# Changes to an antibody Fv against a Spirochaetota glutaredoxin

Target, glutaredoxin from a Spirochaetota bacterium: MEQSTFDINEITYYKSKICPKCIPASRFLKKLKEDYPGVKVNEVEILFHMKVVKEAGIHSIPVIEAAGKRFYKAPTREEFLPLIGIKA

Starting Fv, numbered sequentially along each chain: VH: QVQLQESGPGLVKPSETLSLTCTVSGYSISGGVSWGWIRQPPGKGLEWIGSIYSGESTYYNPSLKTRVTISVDTSKNQFSLKLSSVTAADTAVYYCARGQLEEYDGEEVDTGAFGIWGQGTMVTVSS VL: QSALTQPPSASGSPGQSVTISCTGTSSYLFLLNFVSWYQQHPGKAPKLMIYEVSNRPSGVPDRFSGSKSGNTASLTVSGLQAEDEADYYCSSPVSGGNYVFGGGTKLTVL

A model of the two together, with the target as the first chain:
Amino acid sequence: MEQSTFDINEITYYKSKICPKCIPASRFLKKLKEDYPGVKVNEVEILFHMKVVKEAGIHSIPVIEAAGKRFYKAPTREEFLPLIGIKA
Amino acid sequence: QVQLQESGPGLVKPSETLSLTCTVSGYSISGGVSWGWIRQPPGKGLEWIGSIYSGESTYYNPSLKTRVTISVDTSKNQFSLKLSSVTAADTAVYYCARGQLEEYDGEEVDTGAFGIWGQGTMVTVSS
Amino acid sequence: QSALTQPPSASGSPGQSVTISCTGTSSYLFLLNFVSWYQQHPGKAPKLMIYEVSNRPSGVPDRFSGSKSGNTASLTVSGLQAEDEADYYCSSPVSGGNYVFGGGTKLTVL
């Protein structure tokens, strides 16, 4: 069992292919999905979704969002796993 | 060390196709970066024509989209511009450019700016 | 009309600071930090001075600085020198993978 959880919250990731600062956030999420295959990430390429981005109040990237909390860089696992319902 | 050089005819007749080539040295055209064409009519501002992102679709200025094709020749390390049905309004200096890269966390990533430019080539459309 | 509006001209005396504005015509054009600034001397290719609002490429003097507030980006040239007399363009990627330049500002050093 690669994960043990009662509930997994949705992750939304606002990013772009023209975003150097997104690299650490992308790596964090890639590793997270490898370690917890039940995790799902809704990626939003902002250049193609500007209305959604405006409506979400996004003013910089990267943004990783789970359970209503936003991170503007790769979070630590200790602070992030509980937000998505994974025991740290 | 990276250099871009535009080449092609300096004079094109109205209704014909403008055809330019950008030759890239010191960097692979297949690198993970954007390649763009920008023009500037005499005494006027810069106008983006289109870009190709490595391994992805080409993007064109909506005002020119029906007349523009950008293509890549990896064997010659070149990318090209074709602009069909030209008029006097297409008289301009034409620049090719490469995306500005920034190293972040061990990777080079396109920043969405144009960091390296060719010297430009004047194309006159004259009847 | 360009999606980015710049004043057609600006001027300053040697040693002073000059700020050139770049305003998006759409309320969400500058939601994100993609603004770039280019300097162009007559007969020369543009040179990238600022990218990502405030970053300078290697070789650009620190007297060139950039900022953004709301829907307006600014280029500030401090310690103005004669060679700073040039045209300045802002630019940004926009929705759909497209790209736009502002109309340009002619900076005169008095």

All structures here are models of the complex, and every binding outcome is a prediction from them rather than a measurement.

## Heavy Y53W + G112L

Heavy Y53W + G112L is disfavored by the calculation. In the parent, the starting Fv, heavy Y53 in CDR-H2 rests against target K17, and heavy G112 in CDR-H3 grazes target I18. The mutant cannot be placed reliably on the target. Both changes add bulk beside the same target loop, so crowding is plausible.

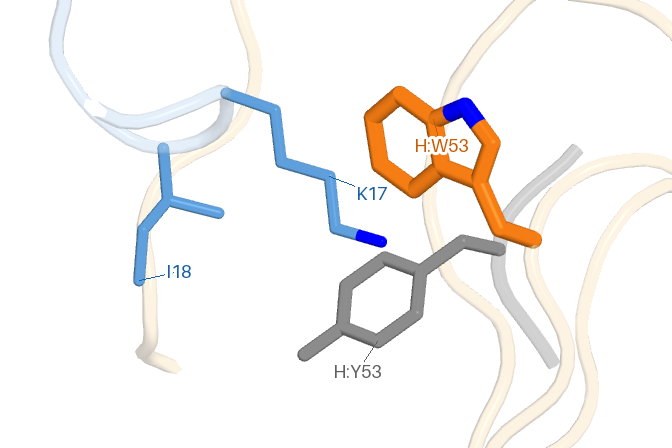
Heavy Y53W overlaid on the parent's pose near target K17 and I18, with the old side chain gray, the new one orange and target residues blue. Dashes in these pictures mark polar contacts in a single prediction; the text counts only contacts that most of the models share.

## Light G96L

With light G96L, predicted affinity decreases. The parent's glycine, in CDR-L3, makes a backbone-to-backbone hydrogen bond with target L47, whereas the leucine mutant has no dependable binding mode. Glycine permits close approaches and backbone angles that other residues resist, and this bond may need one or both.

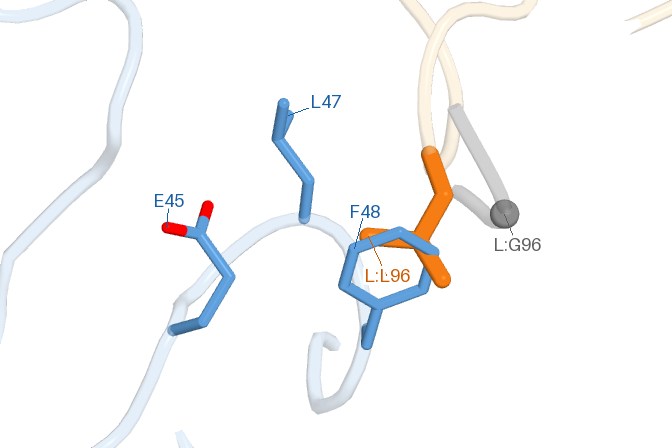
Light G96L overlaid on the parent's pose, with target E45, L47 and F48.

## Light S27D + G96W

Light S27D + G96W is predicted to impair binding. Light S27, in CDR-L1, has no lasting contact to lose, while tryptophan replaces the glycine bonded to target L47. The mutant's position is uncertain. The leucine result makes light G96W the likelier cause, though the added charge may contribute.

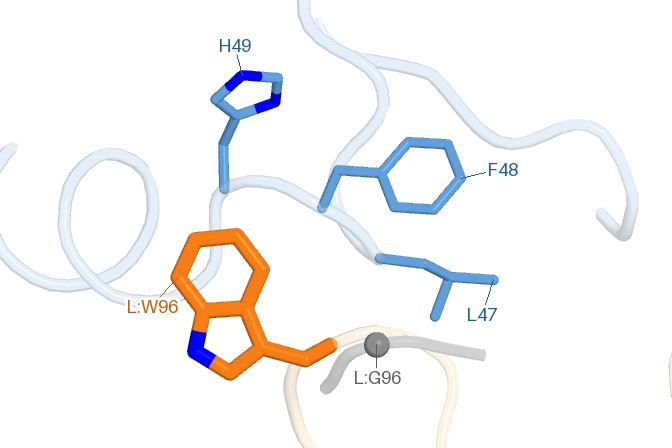
Light G96W beside target L47, F48 and H49.

## Heavy E56D

Computed binding is essentially unchanged by heavy E56D, and the parent stays. The CDR-H2 glutamate lies along target K17 and forms a salt bridge with it. Aspartate keeps the charge but is one carbon shorter and holds no regular contact. This particular salt bridge therefore seems to contribute little.

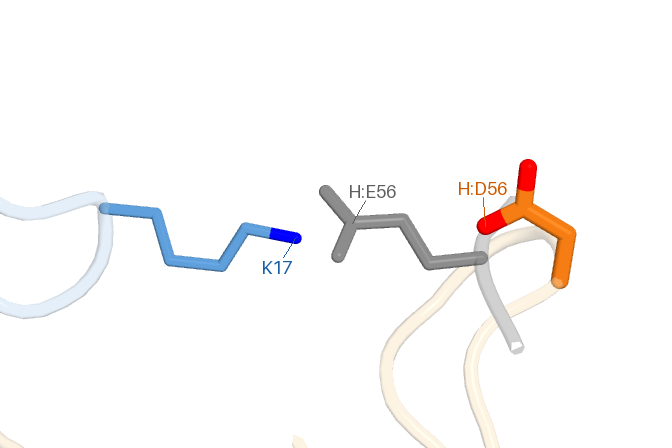
Heavy E56D with target K17.

## Heavy E56G + T111D

Heavy E56G + T111D is inferior by the score. Glycine removes the acid facing target K17, and aspartate replaces a CDR-H3 threonine that brushes target I18 and P20. The model finds no trustworthy arrangement. A charge beside those nonpolar residues could be costly, as could a more flexible CDR-H2.

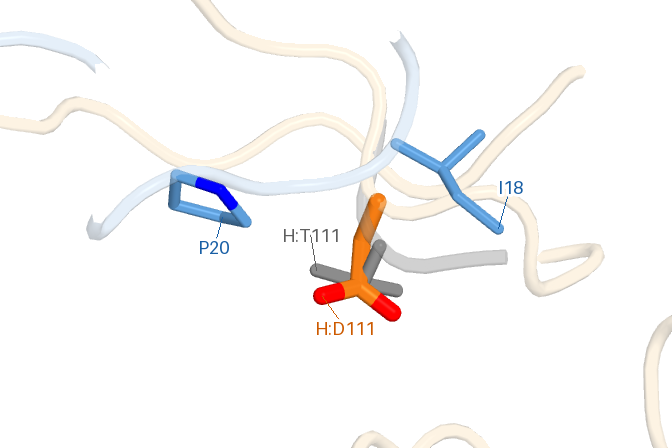
Heavy T111D next to target I18 and P20.

## Light L31K + G96Y

Computed binding goes down with light L31K + G96Y. Lysine puts a charge where light L31, in CDR-L1, lies against target M50, and tyrosine replaces the glycine bonded to target L47. The complex is poorly defined. Either change could be responsible, but all three replacements of light G96 so far accompany a decline.

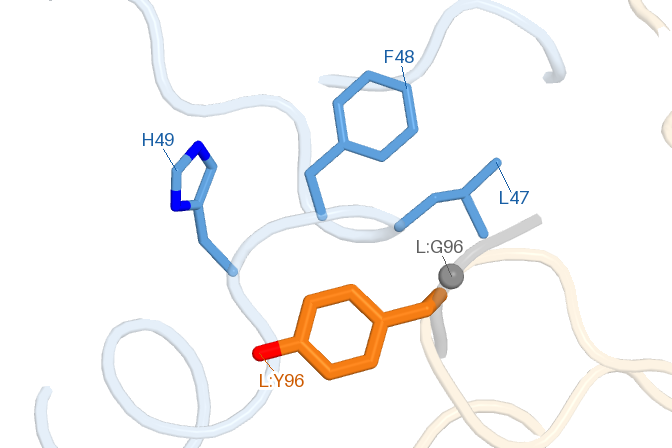
Light G96Y with target L47, F48 and H49.

## Heavy Y104T + D110Q

Heavy Y104T + D110Q is favored by the calculation and becomes the parent. Within CDR-H3, heavy Y104 covers target P20, K21 and P24, while the smaller threonine keeps only P20. Heavy D110 sits against target I18, and glutamine instead lightly touches the stretch from K17 to P20. Removing a charge from beside isoleucine may help, but the contacts offer no clear explanation and neither change is tested alone.

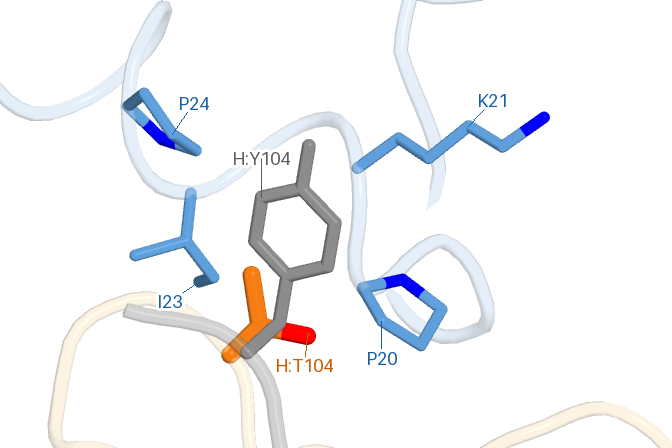
Heavy Y104T facing target P20, K21, I23 and P24.

## Heavy E56W + Q110W

Predicted affinity falls with heavy E56W + Q110W. The first change gives up the salt bridge to target K17, and the second replaces the glutamine skimming target K17 to P20. The mutant has no reliable placement. Since heavy E56D loses that bridge harmlessly, the bulk of one or both tryptophans is the more probable problem.

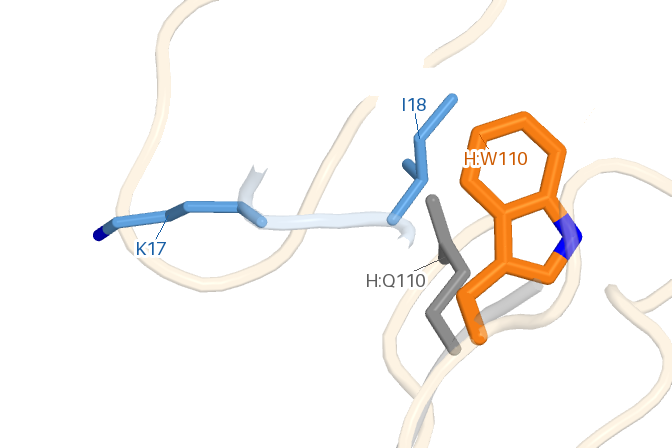
Heavy Q110W near target K17 and I18.

## Heavy G112K + light N33S

Heavy G112K + light N33S is strongly disfavored by the calculation. A long, charged side chain replaces the glycine next to target I18. In CDR-L1, serine may be too short to keep the parent's hydrogen bond from light N33 to the backbone of target H59. No credible complex emerges, so the two effects cannot be told apart.

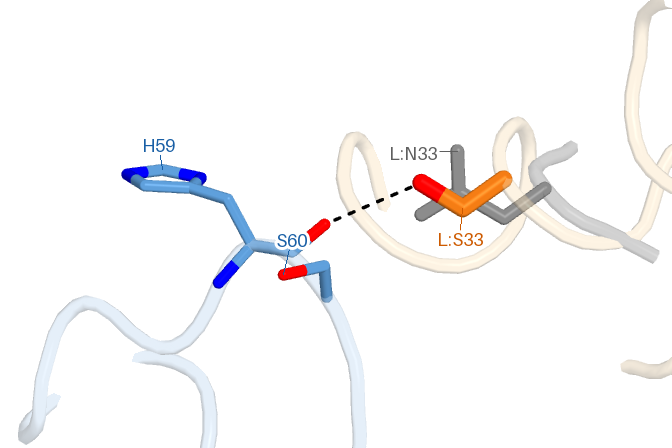
Light N33S with target H59 and S60.

## Heavy V109Q + light G97I

For heavy V109Q + light G97I, computed binding goes down. The Fv also sits differently on the target. Heavy V109 in CDR-H3 covers target P20 and I23, whereas glutamine meets target K73 and hydrogen-bonds to the backbone of A74. Light G97 in CDR-L3 grazes target L47 and F48, while isoleucine just reaches I18. Losing valine's nonpolar fit, or crowding CDR-L3, may drive the shift.

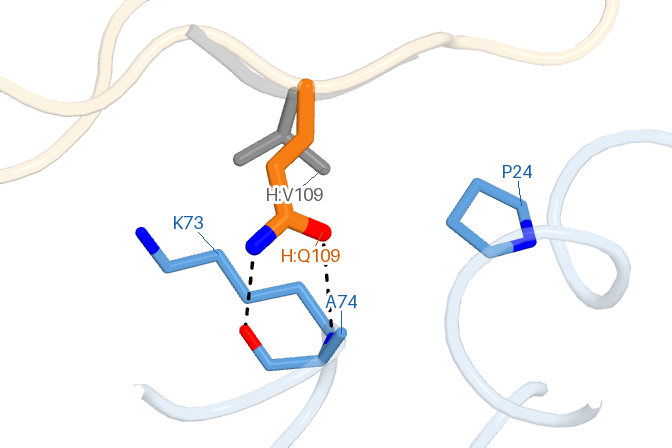
Heavy V109Q with target P24, K73 and A74, the parent overlaid on the new pose.

## Light L32F

Light L32F is predicted to improve binding greatly and is carried forward. The CDR-L1 leucine has no consistent contact, but phenylalanine nestles among target I46, V53, I58, H59, S60 and I61. Its neighbors rearrange: light F30 leaves target I46, M50 and H59, and light Y28 settles against M50, V53 and K54. The flat ring appears to fill a largely hydrophobic pocket and to reseat the whole loop.

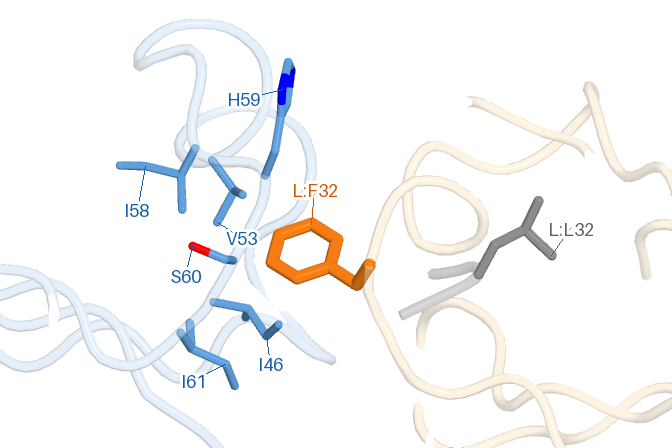
Light L32F among target I46, V53, I58, H59, S60 and I61, the parent overlaid on the new pose.

## Heavy Y53H + light Y28N

Heavy Y53H + light Y28N is inferior to the new parent by the score. Histidine loses a faint contact with target K17. Asparagine loses far more, since light Y28 lies across target M50, V53, K54, I58 and H59 and hydrogen-bonds to H59 and the I58 backbone. Light L29 also leaves target L47 and M50. New contacts from light F34 to target I61 and light S95 to M50 do not compensate. The missing light-chain tyrosine is the likelier cause.

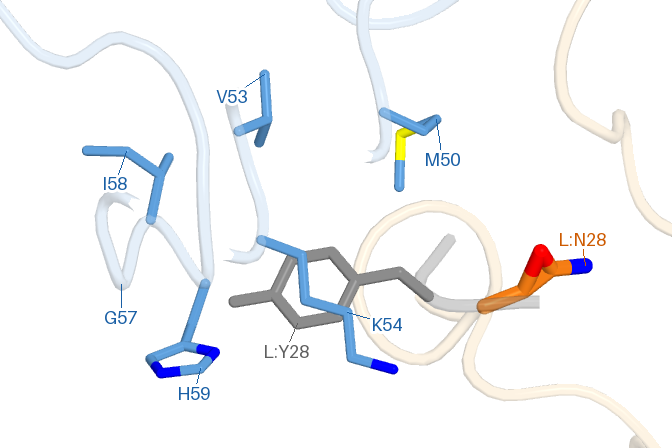
Light Y28N opposite target M50, V53, K54, G57, I58 and H59.

## Light G97W

Light G97W lowers predicted affinity. Where glycine only brushes target L47 and F48, tryptophan spreads over K17, I18, E45 and F48, and light F34 picks up target L47. However, light Y28 loses target V53 and I58, including the hydrogen bond to the I58 backbone. Bulk in CDR-L3 seems to buy local contact at the expense of a more valuable fit in CDR-L1.

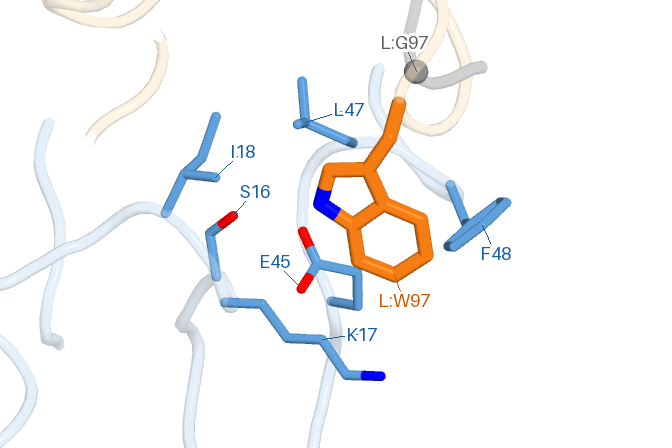
Light G97W with target S16, K17, I18, E45, L47 and F48.

## Light L29K + F32M

Computed binding drops sharply with light L29K + F32M. Light L29 lies against target L47 and M50 and light F32 fills the pocket, but neither replacement stays in contact. Light Y28 leaves target M50, V53 and K54, while light F30 moves onto I46, M50 and I58, much as before light L32F. A charge on this nonpolar patch and a flexible chain in place of the ring may both unseat the loop.

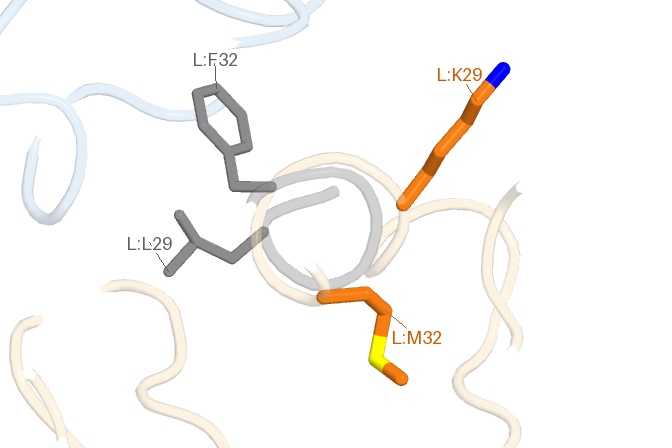
Light F32M and L29K, with the parent overlaid on the new pose and no target residue near enough to draw.

## Heavy Y53D + light N98R

Predicted affinity increases with heavy Y53D + light N98R, which becomes the parent. Heavy Y53 makes only glancing contact with target K17, whereas aspartate forms a salt bridge with it. Light position 98, in CDR-L3, has no persistent target contact as either residue. The charge pair is the natural explanation, although an indirect effect of the arginine cannot be excluded.

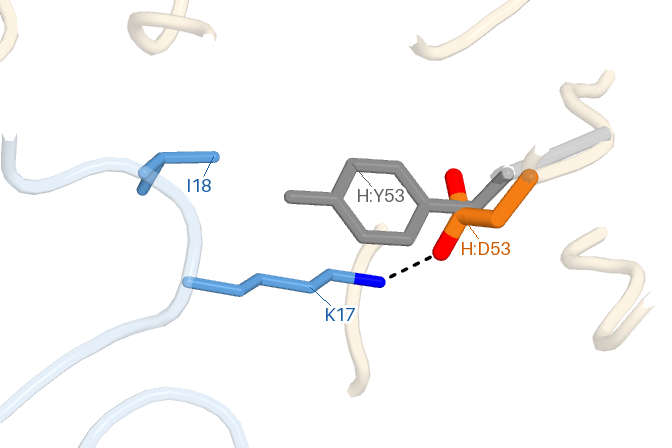
Heavy Y53D beside target K17 and I18.

## Light L29I + F32S

Light L29I + F32S is far inferior by the score. Isoleucine loses the leucine's contacts with target I46, L47 and M50, and serine keeps only I61 from the phenylalanine's pocket. Light Y28 loses its hold on target I58. Contacts from the starting design return (heavy D105 against target R27, light L31 against M50, light E52 against P20) without offsetting this. The emptied pocket probably matters most, though isoleucine's branching near the backbone may also disturb the loop.

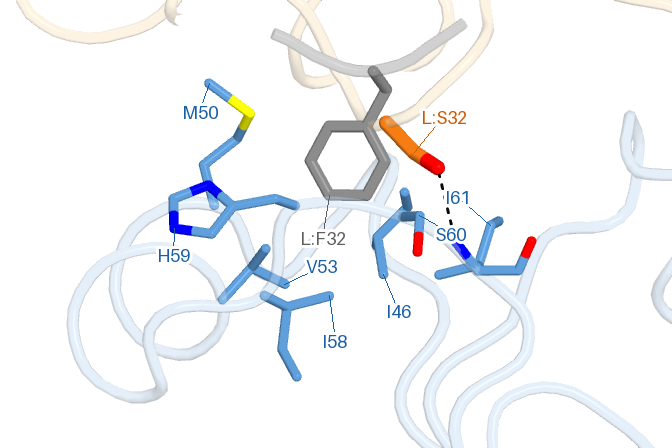
Light F32S with target I46, M50, V53, I58, H59, S60 and I61.

## The resulting design

The best design carries heavy Y53D + Y104T + D110Q and light L32F + N98R. Its modeled interface is confident, and its predicted binding is far better than that of the starting Fv.

Final sequence: VH: QVQLQESGPGLVKPSETLSLTCTVSGYSISGGVSWGWIRQPPGKGLEWIGSIDSGESTYYNPSLKTRVTISVDTSKNQFSLKLSSVTAADTAVYYCARGQLEETDGEEVQTGAFGIWGQGTMVTVSS VL: QSALTQPPSASGSPGQSVTISCTGTSSYLFLFNFVSWYQQHPGKAPKLMIYEVSNRPSGVPDRFSGSKSGNTASLTVSGLQAEDEADYYCSSPVSGGRYVFGGGTKLTVL

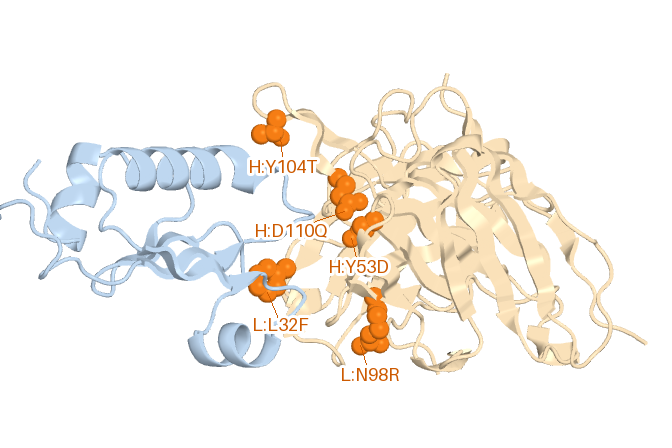
The final complex, with the target pale blue, the binder pale orange and side chains that differ from the start as orange spheres.

## What this target wants from a binder

Above all, the predictions favor an aromatic ring in the pocket formed by target I46, V53 and I58 to I61, supplied here by light F32. Beside it they favor a tyrosine at light 28, which covers target M50, V53 and K54 and hydrogen-bonds to I58 and H59. Leucine at light 29 adds nonpolar contact with target I46, L47 and M50. Support for these two neighbors comes from contacts and paired changes.

In CDR-L3, the calculations prefer glycine at light 96, whose backbone bonds to target L47, and at light 97. On the heavy side, the favored design puts modest side chains, T104 and V109, against target P20 and I23, and neutral Q110 against I18. Acids meet the basic residues: heavy D53 pairs with target K17, and heavy D105 and E107 with R27, although those last two are never varied.

The predictions argue against enlarging the CDR-L3 glycines and, less directly, against bulk at heavy 53, 56, 110 and 112 or charges at light 29 and 31. Extra contacts are not expected to help if they pull CDR-L1 out of its seat.